# Point mutations in a minibinder against a Streptomyces nuclease domain

The starting design was a 65-residue minibinder that laid its first β-strand alongside a strand of its target, a NucA/NucB deoxyribonuclease domain-containing protein from Streptomyces. All structures and changes in binding described here were computed, and none was measured.

Target: MPGATPSNPVSFPAPVVRCDNALKGYPRSYGCVFPQSKNVIQYSLSGYVKEVAKHIKDAQASGLPGAYGGRTVLQRLYDDRQIRRNRRTSCPDSLPRPAGKSCDEYAFASTYQGGALLGRFSRRMVNETQNTDAGRDLNKFYTVNRILNKDPFQVAIVR

Starting design: RRSSRYVLIFRLPSGKYTREEARRMFEALLELLRREAESTDDEDLRRVLRAAYSVIFAIYRRLFS

Backbone model:
């Protein structure tokens, strides 16, 4: 059962609102969000990024964080140095890449739960176009929902 | 990430307050936001304050209209 807020005469849900200009230079350069709301990005097992979706599903099943409906979240990481550390750990340049494939990592390098910072990760060589498309969708999800440094989100894998 | 950066966080009233207390706190906050947006020379701050006013006013209307 979803948690209902009591209807006590002095009680109602209190949103926290964050307003910022952190996306200056993009559409919606000024705006507000409810940072306590859980934002969820979806990837489909039957869509145009199905290899990425399958990888994430398997990675979440192995115990990595951020599954929609679970107790853990991913948090967006802004620090480029730490993002590069995550990527180098999960997907080092020394790994051979089969033709038409690229290295996908979970949790995403752009999160505090990425491989270097968390100390655990999953990697899989997936179709390069699907991997690029999934990354573009993640960046759009960050911008559309104003997900800034340390903001939480989860990943849902759907059919 | 260039120019003046503003991040404003508003914890809106609820829980401990009666409905009428919360209404008055919303109204005071909205008036403060309006006044500060009108008085600042900083266009980046003004725009963030006006975005805040707009969202908080929408919440106010939903809760108290």
């Amino acid at each position: 059962m979803p948690g209902a807020t009591p209807s006590n005469p002095v009680s109602f849900p209190a949103p926290v609102v964050r307003c910022d200009n952190a996306l200056k230079g993009y559409p919606r350069s000024y705006g507000c969000v409810f940072p306590q709301s859980k934002n969820v990005i979806q990837y489909s097992l039957s869509g145009y990024v199905k290899e990425v979706a399958k990888h994430i599903k398997d990675a979440q099943a192995s115990g990595l964080p951020g599954a929609y409906g679970g107790r853990t979240v991913l948090q967006r990481l802004y620090d480029d140095r730490q993002i590069r550390r995550n990527r180098r750990t999960s997907c080092p340049d020394s790994l051979p890449r089969p033709a038409g494939k690229s290295c996908d990592e979970y949790a995403f390098a752009s999160t505090y739960q990425g491989g270097a910072l968390l100390g655990r990760f999953s990697r899989r060589m997936v179709n390069e176009t699907q991997n690029t498309d999934a990354g573009r969708d993640l960046n759009k999800f960050y911008t559309v929902n104003r997900i800034l440094n340390k903001d939480p989100f989860q990943v849902a894998i759907v059919r | 990430r260039r120019s003046s950066r503003y991040v404003l966080i508003f914890r809106l009233p609820s829980g401990k307050y009666t409905r009428e207390e919360a209404r008055r706190m919303f109204e005071a906050l909205l008036e403060l936001l309006r006044r500060e947006a009108e008085s600042t020379d900083d266009e980046d701050l003004r725009r963030v304050l006006r975005a805040a006013y707009s969202v908080i006013f929408a919440i106010y209307r939903r809760l108290f209209s």

Binder residues Y6, L8, F10 and L12 formed backbone hydrogen bonds with target N21, C19, V17 and P15, respectively. The binder's second helix covered the adjacent surface, with V48, A52, V55, I59 and L63 running across target Y30, C19, C32, F34 and F12. At one end, binder S3 and D44 made polar contacts with target K24. Each round mutated the best design so far, called the parent, and mutations always refer to the binder.

## Round 1: K16A/A52V

K16A/A52V was predicted to destabilize the complex severely. In the parent, loop residue K16 had no persistent target contact, while A52 in the second helix rested against target C19. The variant could not be placed reliably on the target. A β-branched valine may be too bulky for the space beside C19, although the two mutations were not separated.

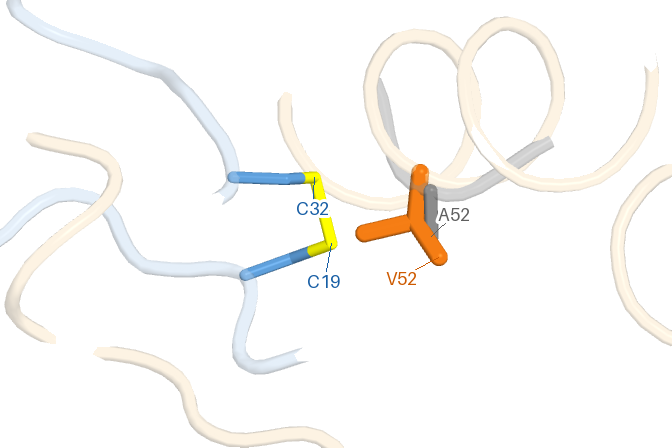
A52V near target C19 and C32, with the variant overlaid on the parent's pose, the old side chain in gray, the new one in orange and target residues in blue. Throughout, dashed lines are the polar contacts of just the one model drawn; a bond that most other predictions lack is treated as absent in the text.

## Round 2: G15L/D44G

G15L/D44G gave a large predicted loss. D44, in the second helix, had formed a salt bridge with target K24 and a hydrogen bond with target Y30, whereas glycine only grazed target N21 and Y30. In the loop, G15 had brushed target V10, and leucine found no lasting partner. The binder shifted, bringing its Y6 against target N21. Losing the carboxylate could have contributed, as could replacing a flexible loop glycine.

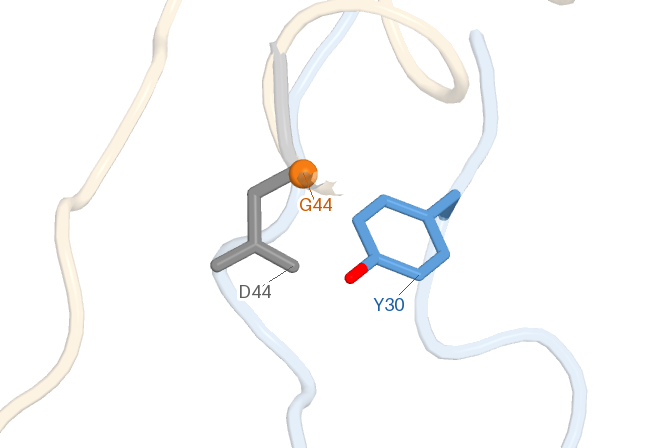
D44G beside target Y30, with the parent overlaid on the new pose.

## Round 3: S3P/V55E

The S3P/V55E variant was expected to be a much weaker binder. S3, in the N-terminal loop, had hydrogen-bonded to target K24, and V55 in the second helix had touched target C32. No dependable pose emerged for the variant. Proline lacks serine's hydroxyl, and glutamate would put a charge against a nonpolar patch. The latter seems the costlier change, but neither was tested alone.

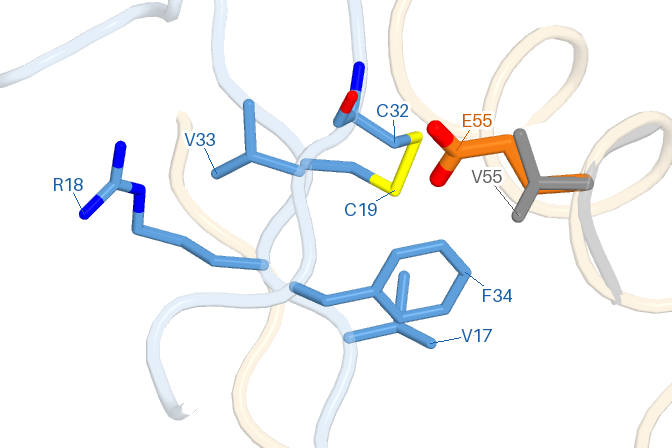
V55E among target V17, C19, C32 and F34, with the variant overlaid on the parent's pose.

## Round 4: S3F

S3F was expected to enhance affinity. The loop serine's hydrogen bond to target K24 gave way to a phenyl ring lying against target N21, P27 and R28. Binder D44 also lost its salt bridge to K24. Broader packing, including a ring against a proline, apparently outweighed both polar contacts. This variant became the parent.

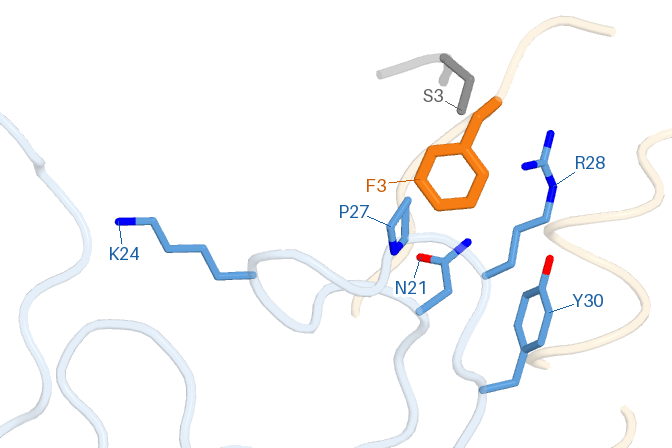
S3F with target N21, K24, P27 and R28.

## Round 5: V7L/F10W

For V7L/F10W, the predicted effect was strongly negative. Both positions lie in the binder's pairing strand, where V7 had contacted target R18 and D20, and F10 had bonded to the backbone of target V17 while resting against target C19. The variant's placement was uncertain. Tryptophan may have crowded the site, and leucine favors strands less than valine does, so either could be responsible.

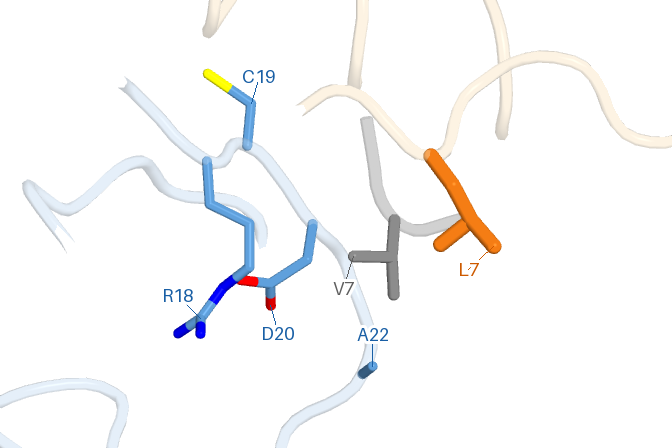
V7L near target R18, D20 and A22, with the variant overlaid on the parent's pose.

## Round 6: I9Y/K16R

I9Y/K16R was predicted to stabilize the complex. In the strand, I9 had reached only target R18, but tyrosine spanned target V16, R18 and P35. Binder V7 also gained a contact with target L148. Loop position 16 stayed clear of the target as either lysine or arginine. The wider reach of the aromatic ring is a plausible explanation, though a contribution from K16R cannot be excluded. Both mutations joined S3F in the new parent.

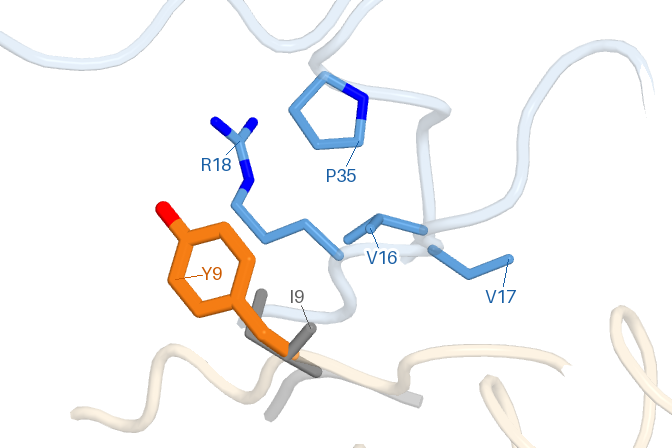
I9Y with target V16, R18 and P35.

## Round 7: R1K/A52L

A large loss was predicted for R1K/A52L. The terminal R1 had made no regular target contact, and lysine preserved its charge. Leucine, by contrast, added considerable bulk where helical A52 met target C19. The model found no reliable arrangement for this complex. Together with round 1, this suggested little spare room at position 52, although both variants carried a second mutation.

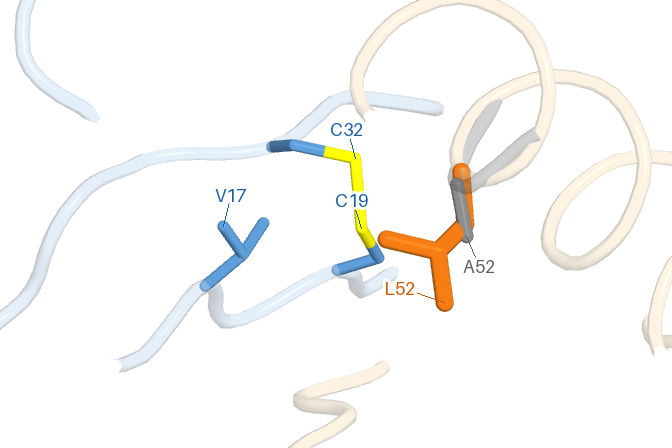
A52L near target V17, C19 and C32, with the variant overlaid on the parent's pose.

## Round 8: A22L

A22L was expected to reduce affinity sharply. Neither alanine nor leucine at this position in the binder's first helix made sustained contact with the target. Nevertheless, the binder moved, and its F3, V7 and Y9 lost their contacts with target P27, L148 and P35, respectively. The effect was presumably indirect, perhaps because the larger side chain disturbed the binder's own packing.

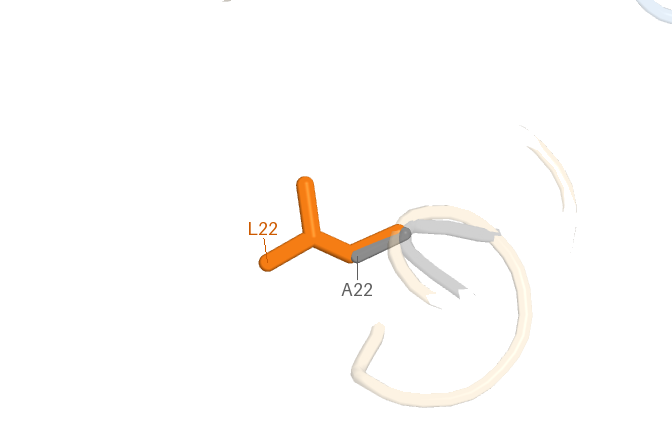
Binder A22L, with the parent overlaid on the new pose and no target residue close enough to be drawn.

## Round 9: R5Q/F10K

R5Q/F10K was predicted to make a far weaker binder. In the parent, loop residue R5 lay against target A22, and strand residue F10 paired with target V17 and touched target C19. The variant gave no trustworthy pose. Lysine could in principle keep the backbone bond, but it would bring a charge to a nonpolar site, probably at a cost. The share due to R5Q remained unknown.

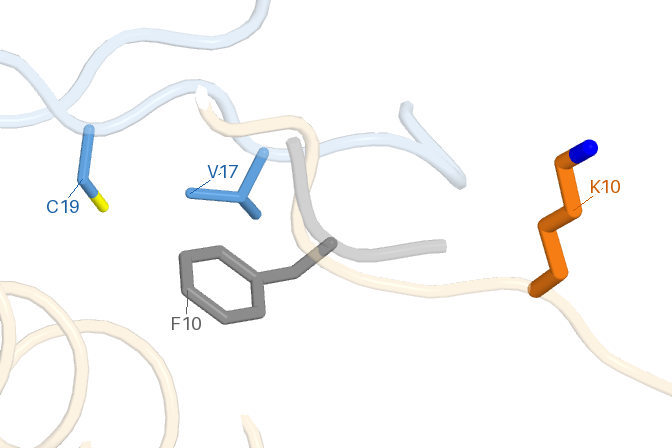
F10K near target V17 and C19, with the variant overlaid on the parent's pose.

## Round 10: R47G

R47G left predicted affinity essentially unchanged. The arginine in the second helix had leaned on target Y30, which glycine scarcely reached. Binder A51 now met Y30, while binder D44 exchanged its hydrogen bond to Y30 for a salt bridge with target R28. These adjustments may have compensated for the missing side chain. The parent was retained.

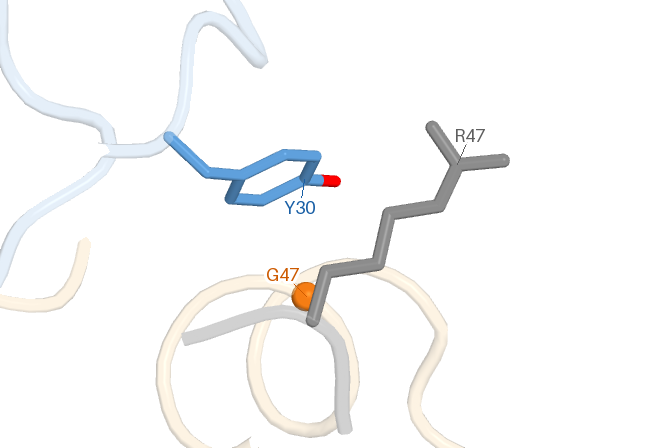
R47G beside target Y30.

## Round 11: T18W/A22Y

The predicted effect of T18W/A22Y was large and negative. Loop residue T18 had only skimmed target V10, and A22 in the binder's first helix had no consistent target partner. With both replaced by large aromatics, the pose could not be established. The result fitted the idea from round 8 that position 22 has little room, though the tryptophan may also have interfered.

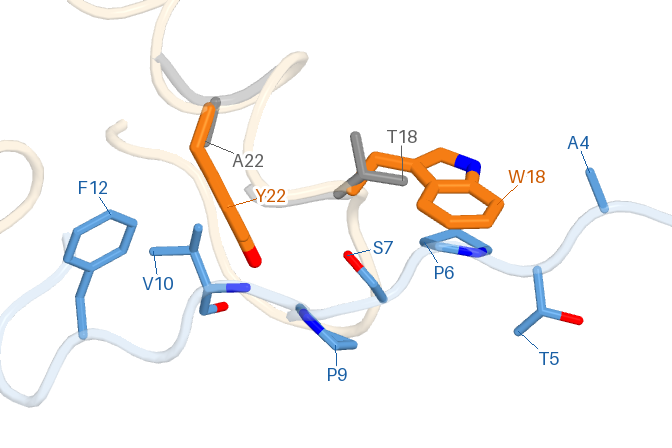
T18W/A22Y near target P6, P9, V10 and F12, with the variant overlaid on the parent's pose.

## Round 12: F3P/R47Y

F3P/R47Y produced no clear predicted gain or loss. In this parent, F3 contacted target N21 and P27, and proline kept only the P27 contact. Tyrosine took over arginine's place against target Y30, while binder R5 lost touch with target A22. A smaller nonpolar ring may suffice at position 3, or the tyrosine may have offset a cost. Neither mutation was carried forward.

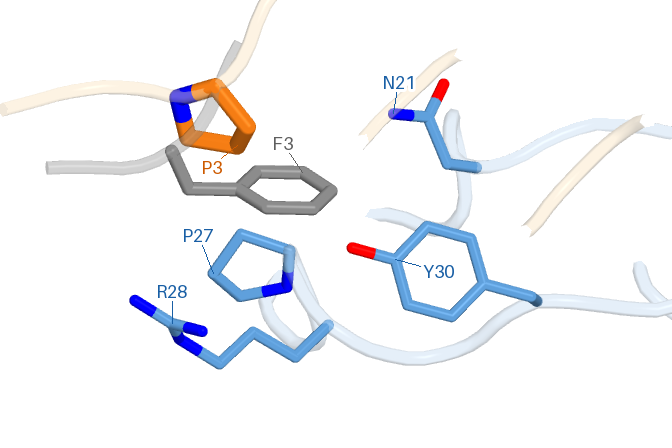
F3P with target N21, P27 and R28.

## Round 13: V7I

The V7I variant was expected to bind about as well as the parent. Isoleucine kept the strand valine's contacts with target R18, D20 and L148, and added one with target A22. Both residues are β-branched and suit a strand, which may explain the tolerance. The extra contact brought no evident benefit, and valine was kept.

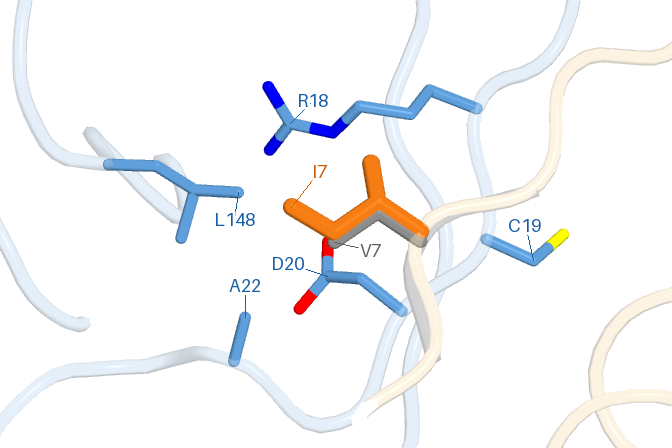
V7I with target R18, D20, A22 and L148.

## Round 14: R1H/R11L

R1H/R11L was predicted to destabilize the complex substantially. Position 1 stayed off the target, and strand position 11 only brushed target P15 and V16 before and after. Elsewhere, binder F3 lost target P27 and binder R5 lost target A22. The mutations removed positive charge, but the contacts at the mutated positions did not explain so large an effect.

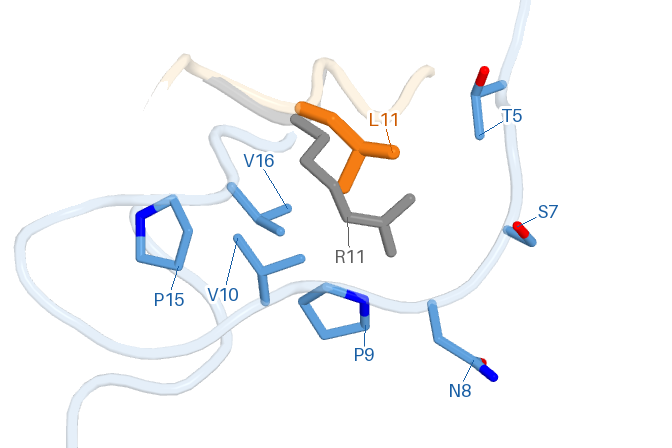
R11L near target V10, P15 and V16, with the parent overlaid on the new pose.

## Round 15: F3Y/L8I

F3Y/L8I was expected to reduce affinity greatly. Tyrosine hydrogen-bonded to target N21, including its backbone, and lay against N21 and target K24, but gave up the P27 contact that phenylalanine had made. In the strand, I8 kept leucine's backbone bond with target C19, while binder V7 lost target L148. The hydroxyl may have drawn the ring away from P27, or isoleucine's branching may have altered packing beside the strand. Either way, the added hydrogen bonds did not compensate.

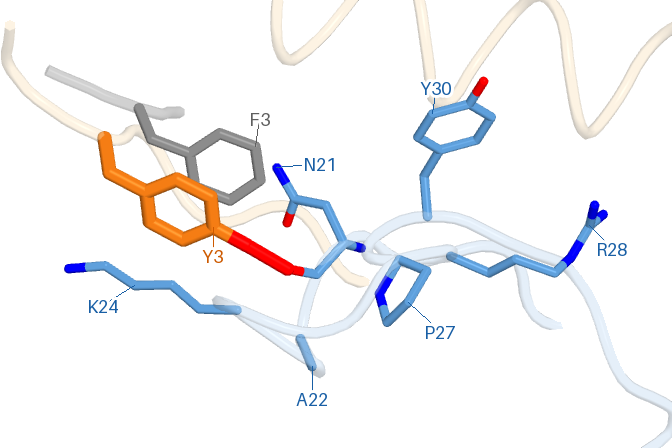
F3Y with target N21, K24 and P27.

## Round 16: Y6H/Y9D

Y6H/Y9D led to a steep predicted loss. Y6, just before the strand, had made backbone hydrogen bonds to target N21, whereas histidine only grazed target C19, D20 and N21. Aspartate replaced the broad contact of Y9 with target V16, R18 and P35 with glancing ones at target V16 and V17. Binder V7 lost target L148, though binder L12 gained target F12. Aspartate is short and a poor strand former, and it formed no salt bridge with R18, but either mutation could have loosened the pairing.

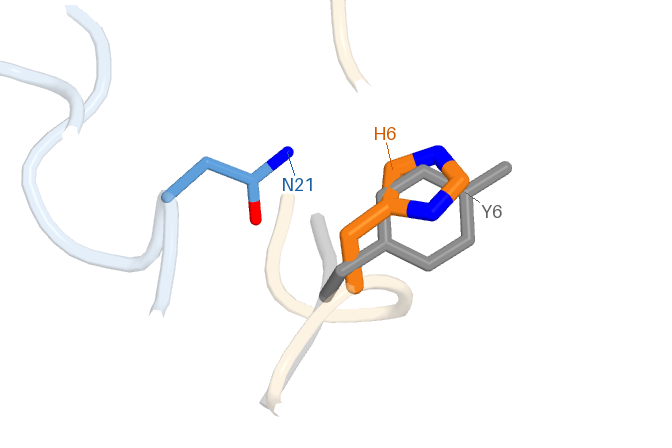
Y6H beside target N21.

## Round 17: F26Y

The predicted effect of F26Y was neutral. Neither aromatic residue at this position in the first helix engaged the target consistently. The added hydroxyl was apparently accommodated without providing a new interaction, and the parent was kept.

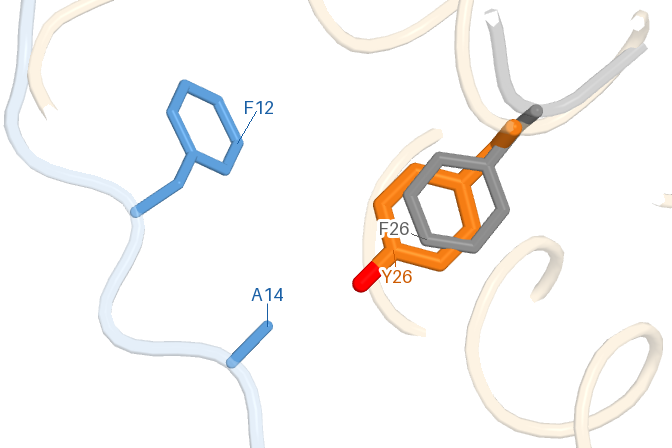
F26Y near target F12 and A14.

## The final design

The best design was the round 6 variant, S3F/I9Y/K16R. It was expected to be a much stronger binder than the starting design, and its interface was modelled with confidence.

Final design: RRFSRYVLYFRLPSGRYTREEARRMFEALLELLRREAESTDDEDLRRVLRAAYSVIFAIYRRLFS

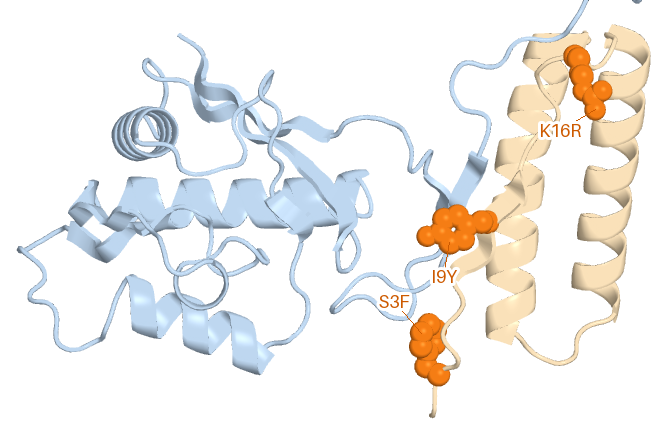
The final complex, with the target in pale blue, the binder in pale orange and the side chains that differ from the start as orange spheres.

## What the target wants from a binder

The predictions favored a binder that pairs with the target's backbone from P15 to N21 through its own Y6, L8, F10 and L12. Along that strand, they favored valine or isoleucine at position 7 against target R18, D20 and L148, tyrosine at 9 across target V16, R18 and P35, and phenylalanine at 10 beside target C19. Phenylalanine at 3, against target N21 and P27, was the only mutation to give a predicted gain on its own.

In the second helix, the predictions favored keeping the nonpolar face of V48, A52, V55, I59 and L63, with a small residue at 52 against target C19. D44 hydrogen-bonded to target Y30 in the final design, while position 47 tolerated very different side chains.

Changes to avoid, according to the predictions, included added bulk at binder positions 22 and 52 and charges at 9, 10 and 55. Variants carrying F10W, L8I, Y6H, R11L or D44G also had large predicted losses. Apart from A22L, these warnings came from paired mutations, so the blame on any single position remains an inference.